# Shaping a nanobody against a Paracoccus transferrin-binding protein-like solute binding protein

Target sequence: MGLLEDWENAPYTTVSQMPQTGTATYRGVAMYGEGEVLSSAEMQANFANDSISGRLHNFQAQNGTPISGEVAIRNGVITGAEYSATLAGQLSAAGERASVSGTAYGDFSGRQAEIVDGSISAQVETSYGTEYVSGEMILKR

Starting nanobody, numbered sequentially rather than by an antibody scheme: QVQLVESGGGLVQAEGSLRLSCLVSGDIFSSAALGWYRQAPGKQREFVARIFRYGGIQYADSVRGRFTISKDNSKKTLYLQMGSLQPEDTAVYYCRLKAPGNYWGQGTQVTVSS

Computed backbone of the complex, before any changes:
């Protein structure tokens, strides 16, 4: 059973089901574009103060171009059973540095918020201009 | 109450096309993640395609480039346009809606003759 199947089978967490205390670490994967780039994803939630943060790392291009660097998931706020966060970081690929900024929005799934997902909207800025990138991530604790 | 009703299956020759529809009753269609799965005889149900809640789309590798998932929020209908069909695509196709609760349709048979 893969992570995506687990996410599909878990109902969205209701507001009354959301943990009210404690913390959780979620680990998973993100897919960008139509799968041209993948990454690892990690998020930490604190349910006592409704914060969430993390990072996108270990970027891998399907065309084999090496990618280095990380993108932080910052200033995340849990509202009900949803969250929003900002993205910021720097990547390097093919000798070109890129500044990354953006947002993530997502939901919790499972009766104890076992799974968190996210939709990523990002701007990637290089010396050649700005590229807009979308992604989807799924993480599990 | 949420109900999912698939339609559009049938018998088609190899290299042919079909369009599957899934009509969803209820107000949760536009705020749900939606997907198609299939199950061939004697095999486990497998993922085909999905639309994430915020619009992102994913396909299984075996159908990428041949199948297109889409939706029409006003008609509360999820679609799967299947092209370049092969005998290996023969299966019962199920639509799925992820919301508070898990919802599956009854399935529609697709048979691809060689």
């Amino acid at each position: 059973m893969g992570l995506l199947e687990d996410w599909e089978n878990a109902p969205y967490t209701t507001v009354s089901q959301m943990p009210q205390t404690g913390t959780a670490t979620y680990r998973g994967v993100a897919m960008y574009g139509e799968g041209e780039v993948l990454s690892s994803a990690e998020m930490q939630a604190n349910f006592a103060n409704d914060s969430i943060s993390g990072r996108l790392h270990n970027f891998q291009a399907q065309n084999g171009t090496p990618i280095s660097g990380e993108v932080a998931i910052r200033n995340g706020v849990i509202t009900g059973a949803e969250y929003s966060a900002t993205l910021a970081g720097q990547l390097s690929a093919a000798g070109e540095r890129a500044s990354v900024s953006g947002t993530a929005y997502g939901d919790f799934s499972g009766r104890q918020a076992e799974i968190v997902d996210g939709s990523i909207s990002a701007q990637v800025e290089t010396s050649y201009g700005t590229e807009y990138v979308s992604g989807e991530m799924i993480l599990k604790r | 109450q949420v109900q999912l009703v698939e339609s559009g299956g049938g018998l088609v020759q190899a290299e042919g096309s079909l369009r599957l529809s899934c009509l969803v009753s209820g107000d949760i269609f536009s705020s749900a993640a939606l997907g198609w799965y299939r199950q061939a005889p004697g095999k486990q149900r497998e993922f085909v395609a999905r639309i994430f809640r915020y619009g992102g789309i994913q396909y299984a590798d075996s159908v990428r480039g041949r199948f297109t998932i889409s939706k029409d929020n006003s008609k509360k209908t999820l679609y799967l346009q299947m092209g370049s069909l092969q005998p290996e695509d023969t299966a019962v196709y199920y639509c799925r809606l992820k919301a508070p609760g898990n919802y599956w349709g009854q399935g529609t048979q697709v048979t691809v003759s060689s």

All structures and binding outcomes here are computed predictions, with no affinity measurement behind them.

## CDR2 and CDR3 at the target surface

Step 1 makes the changes Y54->G/A99->G. In the binder's CDR2, Y54 rests against target Y105 and S119, while A99 in CDR3 forms a main-chain hydrogen bond with target Y12. By the model, the variant is more likely to bind, and it becomes the current lead. G54 only grazes the tyrosine's former partners, and G99 keeps the hydrogen bond, which needs no side chain. The ring at 54 appears dispensable, though neither change can be credited alone.

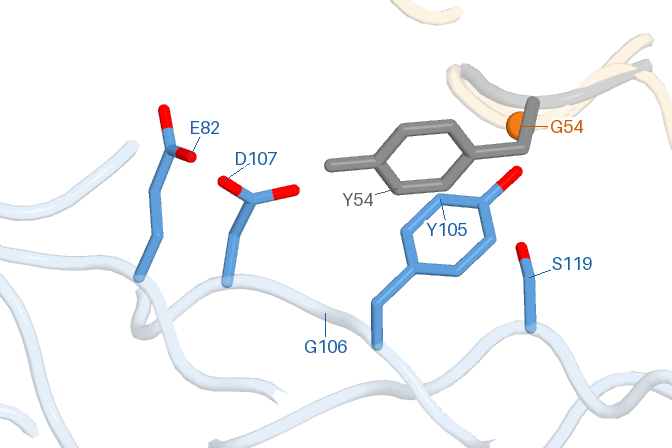
Y54->G near target Y105, D107 and S119, with the old side chain in gray, the new one in orange and target residues in blue. Here and below, any dashes link polar atoms that lie close in one sampled model; the text follows the consensus of the predictions, so the two can differ.

Step 2 tries K98->R in CDR3. The lysine lies against target W7 and Y12 and hydrogen-bonds to S109 and the backbone of W7 and A10. The model finds this variant far less likely to bind and cannot place it reliably. Arginine keeps the charge but has a broader tip with different hydrogen-bond geometry. Whether that matters here, the contacts cannot tell us.

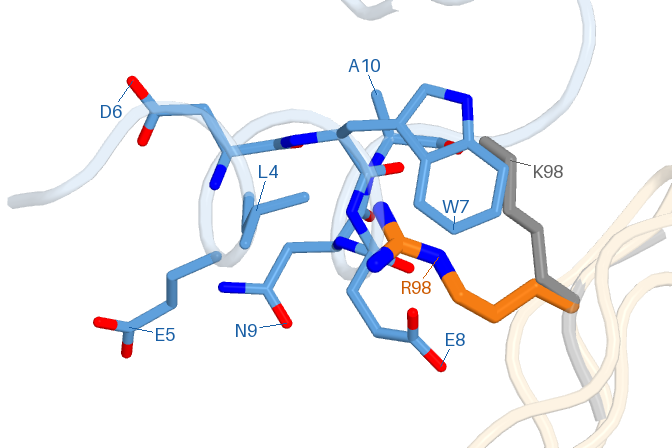
K98->R laid onto the earlier pose, beside target residues L4 through A10.

Step 3 replaces both new glycines with G54->N/G99->W. Binder G54 skims target Y105 and S119, and G99 holds the main-chain bond to Y12. Binding becomes far less likely in the prediction, so the glycines stay. No dependable pose emerges. A tryptophan might crowd the close approach to Y12, but the asparagine could also be responsible.

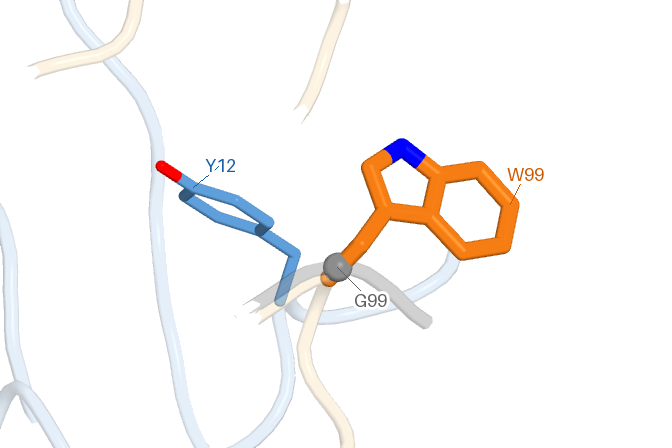
G99->W laid onto the earlier pose, next to target Y12.

Step 4 is N102->L. This CDR3 asparagine touches target N9 and hydrogen-bonds to its backbone. The model rates the variant far more likely to bind, making it the current lead. Leucine gives up the hydrogen bond but contacts both N9 and P11. Elsewhere, binder A33 gains contact with target Y12, and binder R96 loses its packing against E8. Covering the nonpolar proline ring plausibly repays more than the lost bond was worth.

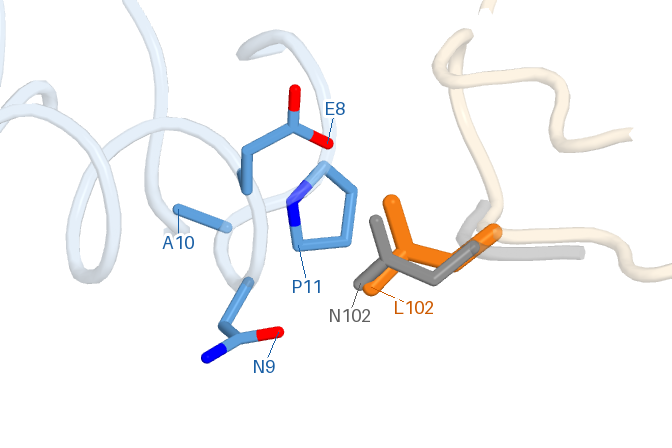
N102->L beside target E8, N9, A10 and P11.

## The surroundings of target W7 and Y12

Step 5 combines F52->Y/K98->R. The CDR2 phenylalanine sits against target W7 and E136, and K98 still bonds to S109 and the backbone of W7 and A10. The pair is far less likely to bind, by the model, and is dropped. Y52 keeps the same neighbors, and R98 reproduces the lysine's contacts while also touching E8. Binder A33 loses contact with target Y12, and binder R50 its packing against E8. These modest shifts do not explain so large a decline.

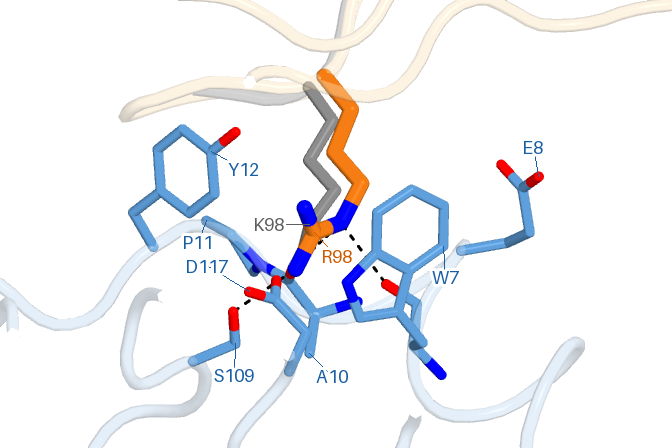
K98->R among target W7, E8, A10, Y12, S109 and D117.

Step 6 pairs I57->P/K98->R. I57, in CDR2, has no consistent contact with the target, and K98 occupies its site by target W7, Y12 and S109. The model judges this combination more likely to bind, and both changes enter the current lead. P57 lightly brushes target M31, G33 and E34. R98 keeps the hydrogen bonds, trades contact with Y12 for E8, and forms a salt bridge with D117.

The neighborhood adjusts too. Target Y12 gains a backbone hydrogen bond from binder S31 and contact with P100, while losing contact with A33 and R53. Binder R53 also stops packing against D107. Proline may stiffen CDR2, and the new salt bridge may help, but neither effect is isolated. Since K98->R features in two earlier losses, its value seems to depend on the surrounding sequence.

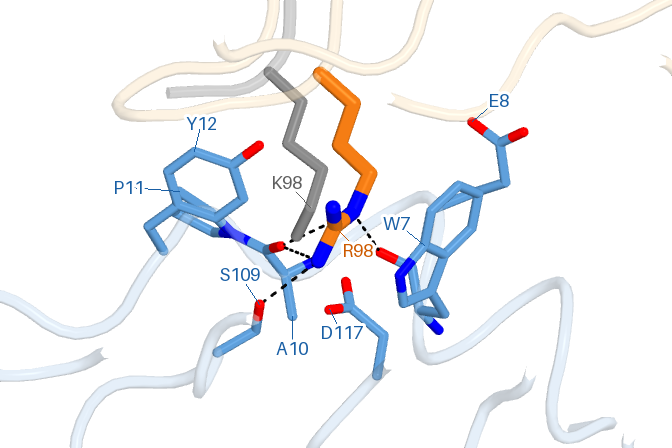
K98->R with target W7, E8, A10, Y12, S109 and D117.

Step 7 tests A32->K in CDR1, where the alanine just reaches target Y12. The prediction makes this variant far less likely to bind, and the alanine is kept. The lysine does lie against Y12 and forms salt bridges with target D107 and D117, but binder P100 loses its contact with Y12. Those aspartates already pair with binder R53 and R98, so another long cation may crowd the site. Extra salt bridges do not guarantee a better design.

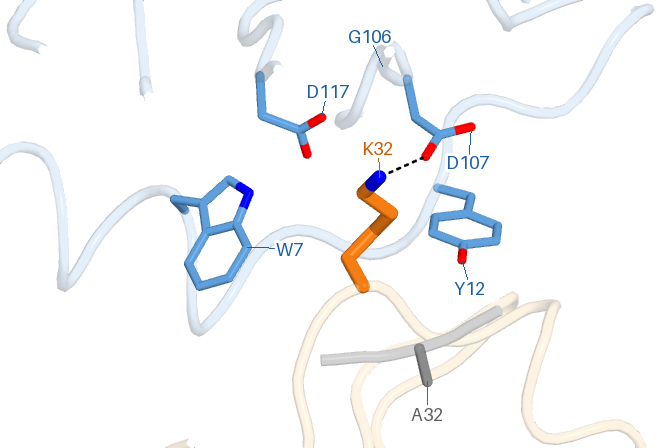
A32->K near target W7, Y12, D107 and D117.

Step 8 introduces A33->I/G99->R. Binder A33, in CDR1, sits against target W7, and G99 bonds to the main chain of Y12. With these changes the design is far less likely to bind, by the model, and no trustworthy complex is found. Both put bulk where small residues meet the target closely, so crowding is a reasonable guess, although the blame cannot be divided.

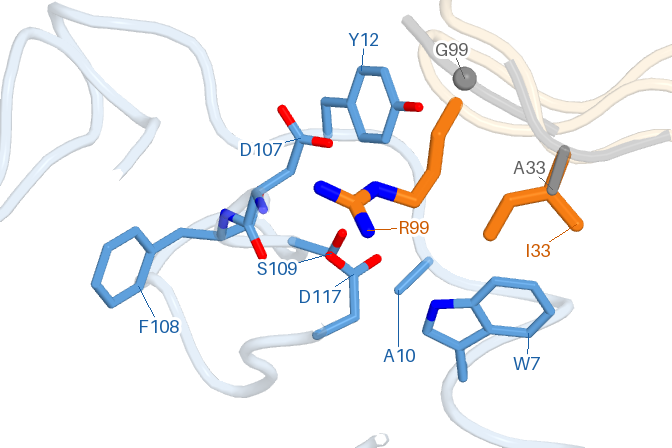
A33->I/G99->R laid onto the earlier pose, near target W7, A10, Y12, D107, S109 and D117.

Step 9 takes F52->Y alone, adding a hydroxyl to the binder ring that contacts target W7 and E136. The model considers binding far less likely and leaves the pose uncertain. The site may lack room or a suitable partner for the hydroxyl. This result suggests that the tyrosine contributes to the loss in step 5.

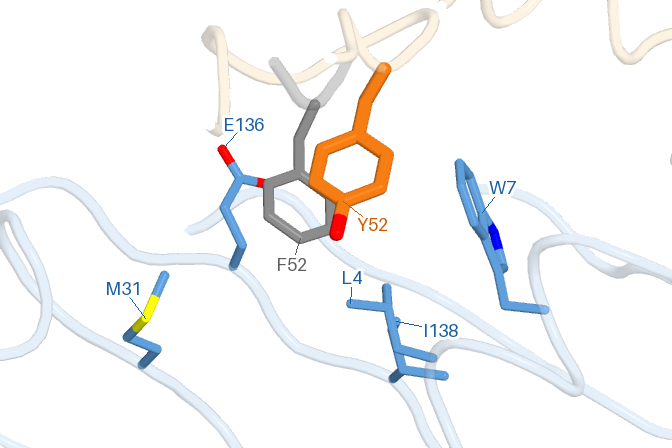
F52->Y among target L4, W7, M31, E136 and I138.

## The charged contacts at target E8 and D117

Step 10 makes R96->L in CDR3. The arginine forms a salt bridge with target E8 and a hydrogen bond to its backbone. The variant is far less likely to bind in the model, which offers no reliable placement. A leucine side chain can supply neither interaction, probably leaving the glutamate less well paired.

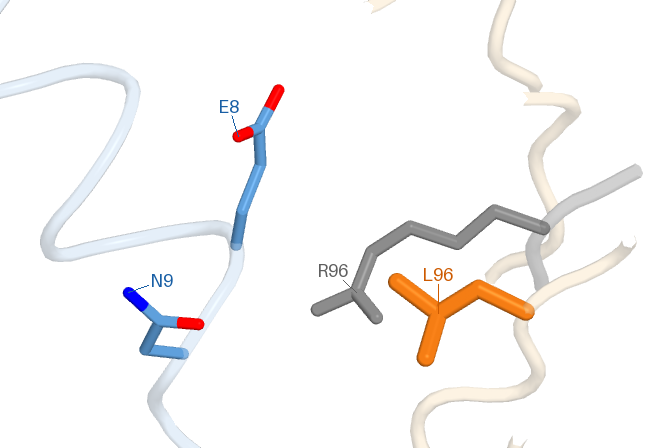
R96->L beside target E8 and N9.

Step 11 changes CDR2 with R50->K/Y59->S. Binder R50 lies against target W7 and E8 and forms a salt bridge with E8, whereas Y59 only grazes E34. By the model, the pair is far less likely to bind, and its position on the target is unresolved. Lysine preserves the charge but may lack the reach and flat surface of arginine. The serine could also matter, perhaps by altering CDR2's shape.

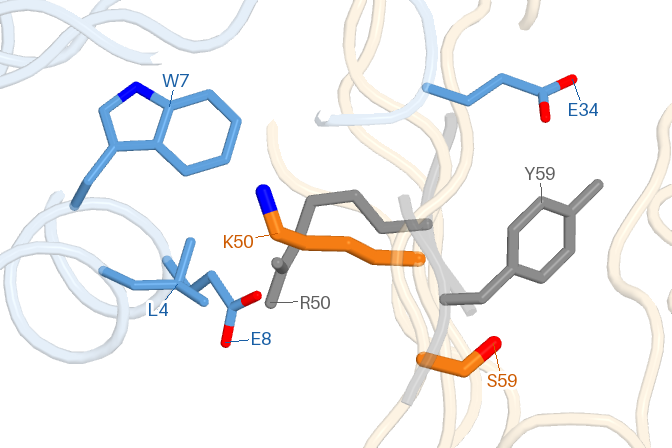
R50->K/Y59->S near target L4, W7, E8 and E34.

Step 12 applies Y59->R/R98->D. Binder Y59 is marginally in contact with target E34, and R98 ties together W7, E8, A10, S109 and D117. The model again calls the variant far less likely to bind, with no credible pose. Aspartate would bring a short, negative side chain near acidic E8 and D117. That makes it the likelier cause, though it is not tested alone.

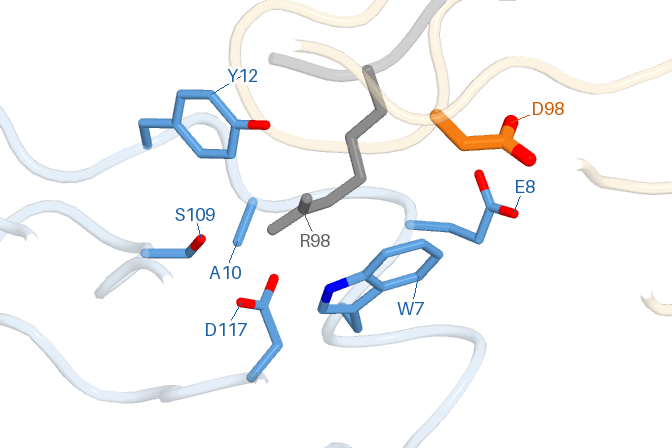
R98->D laid onto the earlier pose, among target W7, E8, A10, Y12, S109 and D117.

Step 13 swaps aromatic and basic character with F52->K/R98->W. Binder F52 contacts target W7 and E136, and R98 supplies its hydrogen bonds and the bridge to D117. Binding is predicted to be far less likely, and the complex is poorly defined. Lysine removes a ring from beside W7, while tryptophan cannot reproduce arginine's charged network. Either could account for the result.

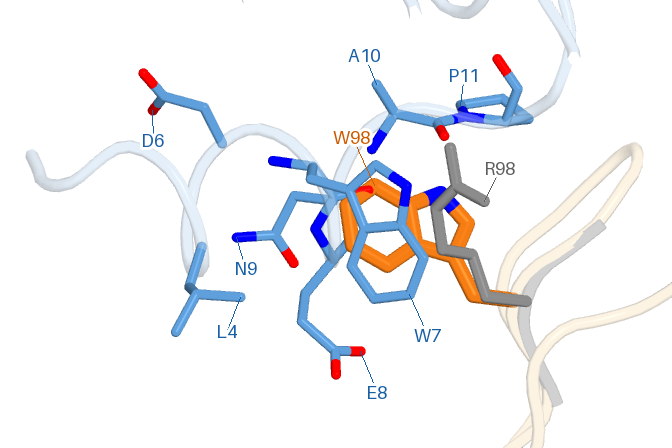
R98->W laid onto the earlier pose, beside target L4 and D6 through P11.

## Contacts along the target's helix, loop and strands

Step 14 is L102->Y, at the binder leucine that covers target N9 and P11. The model makes the tyrosine variant far less likely to bind and cannot settle on a pose. Together with step 4, this suggests that the spot suits a medium-sized aliphatic group better than a polar amide or a long, rigid ring.

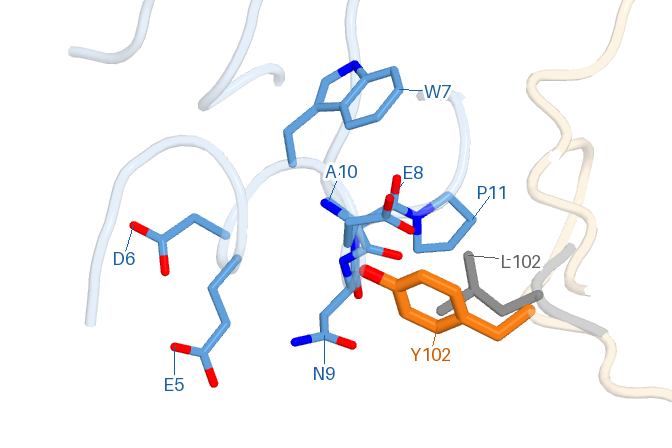
L102->Y laid onto the earlier pose, alongside target E5 through P11.

Step 15 joins R53->F/L102->Q. In CDR2, R53 forms a salt bridge with target D107, while L102 rests on N9 and P11. This design is far less likely to bind, by the model. The nanobody adopts a different pose, in which F53 contacts target M31 and E136 and makes a backbone hydrogen bond to E136, and Q102 just brushes E82 and Y105. Losing a charge pair and a nonpolar contact together may remove support for the original orientation.

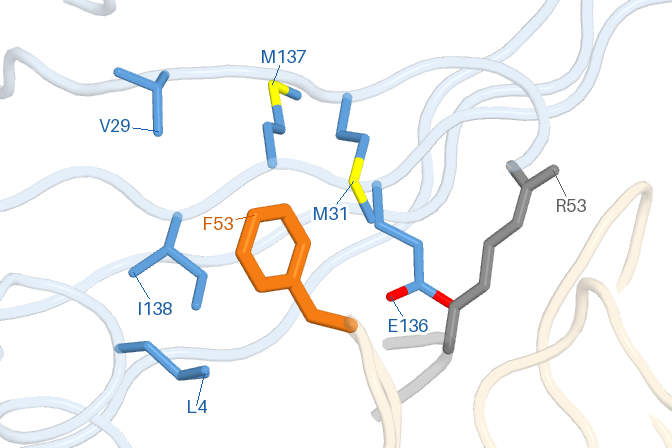
R53->F with the old binder laid onto the new pose, near target L4, V29, M31, E136 and I138.

Step 16 tries A32->S at the CDR1 alanine that lightly touches target Y12. The model finds it more likely to bind, and it becomes the current lead. Serine makes the same faint contact, so the contacts do not explain the gain. Unlike the lysine of step 7, it stays small, which may be what this position needs.

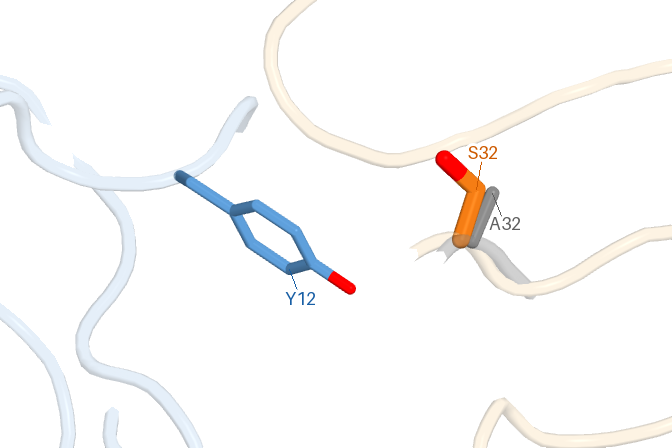
A32->S next to target Y12.

Step 17 makes R50->S. In the current lead, this arginine lies against target L4, W7 and E8 and forms a salt bridge with E8. The serine variant is far less likely to bind according to the model, and its pose is unreliable. Serine has neither the length nor the charge for these contacts. With step 11, this points to a preference for arginine itself.

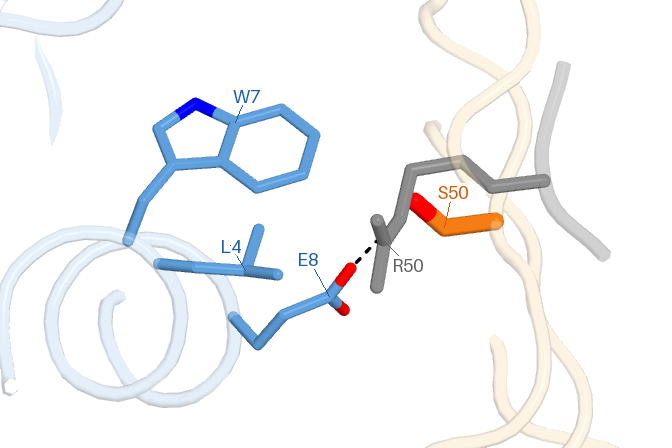
R50->S near target L4, W7 and E8.

Step 18 tests R96->T, at the binder arginine that holds both the side chain and the backbone of target E8. The model rates binding far less likely and gives no dependable complex, so the arginine stays. Polar threonine fails here as nonpolar leucine does, suggesting that the position needs a long, positively charged group.

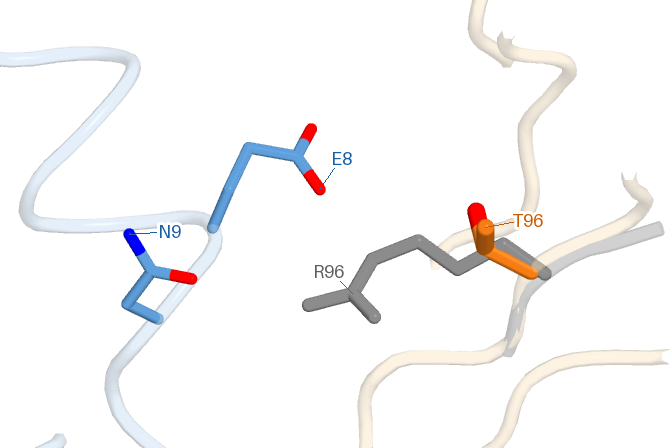
R96->T beside target E8 and N9.

## What this target asks of a binder

The best design is the lead from step 16, which carries A32->S/Y54->G/I57->P/K98->R/A99->G/N102->L. By the model, it is far more likely to bind than the starting nanobody, and its interface is predicted with confidence.

Its sequence is: QVQLVESGGGLVQAEGSLRLSCLVSGDIFSSSALGWYRQAPGKQREFVARIFRGGGPQYADSVRGRFTISKDNSKKTLYLQMGSLQPEDTAVYYCRLRGPGLYWGQGTQVTVSS

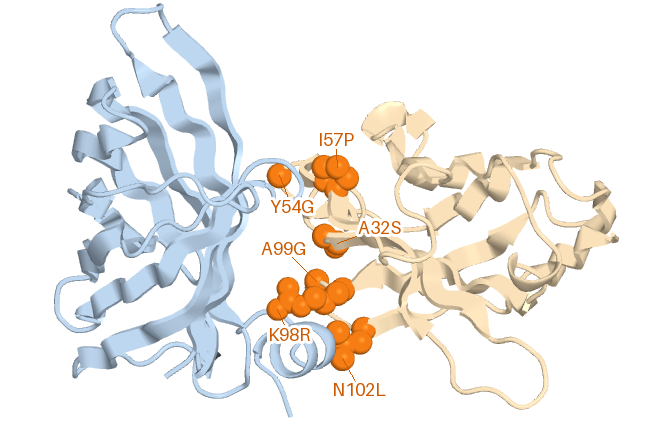
The whole final complex, with the target in pale blue, the binder in pale orange and side chains that differ from the start as orange spheres.

The predictions favor a binder that grips the target from W7 to Y12, where a helix runs into a loop, while also holding the neighboring strands. Target E8 calls for arginines at binder positions 50 and 96, supported by a hydrogen bond from framework Y37. Position 98 suits a long cation that bonds to S109 and the backbone of W7 and A10. Arginine there also reaches D117, but comes out ahead only when introduced with P57. Binder R53 pairs with target D107.

For nonpolar contacts, the predictions favor F52 and the small A33 against target W7, and leucine at 102 over N9 and P11. Target Y12 is held by backbone bonds from binder S31 and G99 and by contact with P100, while G56, P57 and Q58 meet target E136, E34 and M31, respectively. Small residues fare best at 32, 54 and 99, although only position 32 is tested alone.

The predictions disfavor replacing either arginine at E8, putting tyrosine at 52 or 102, and adding lysine at 32. Combinations that add bulk at 33 or 99, or remove the positive charge at 53 or 98, also fare poorly.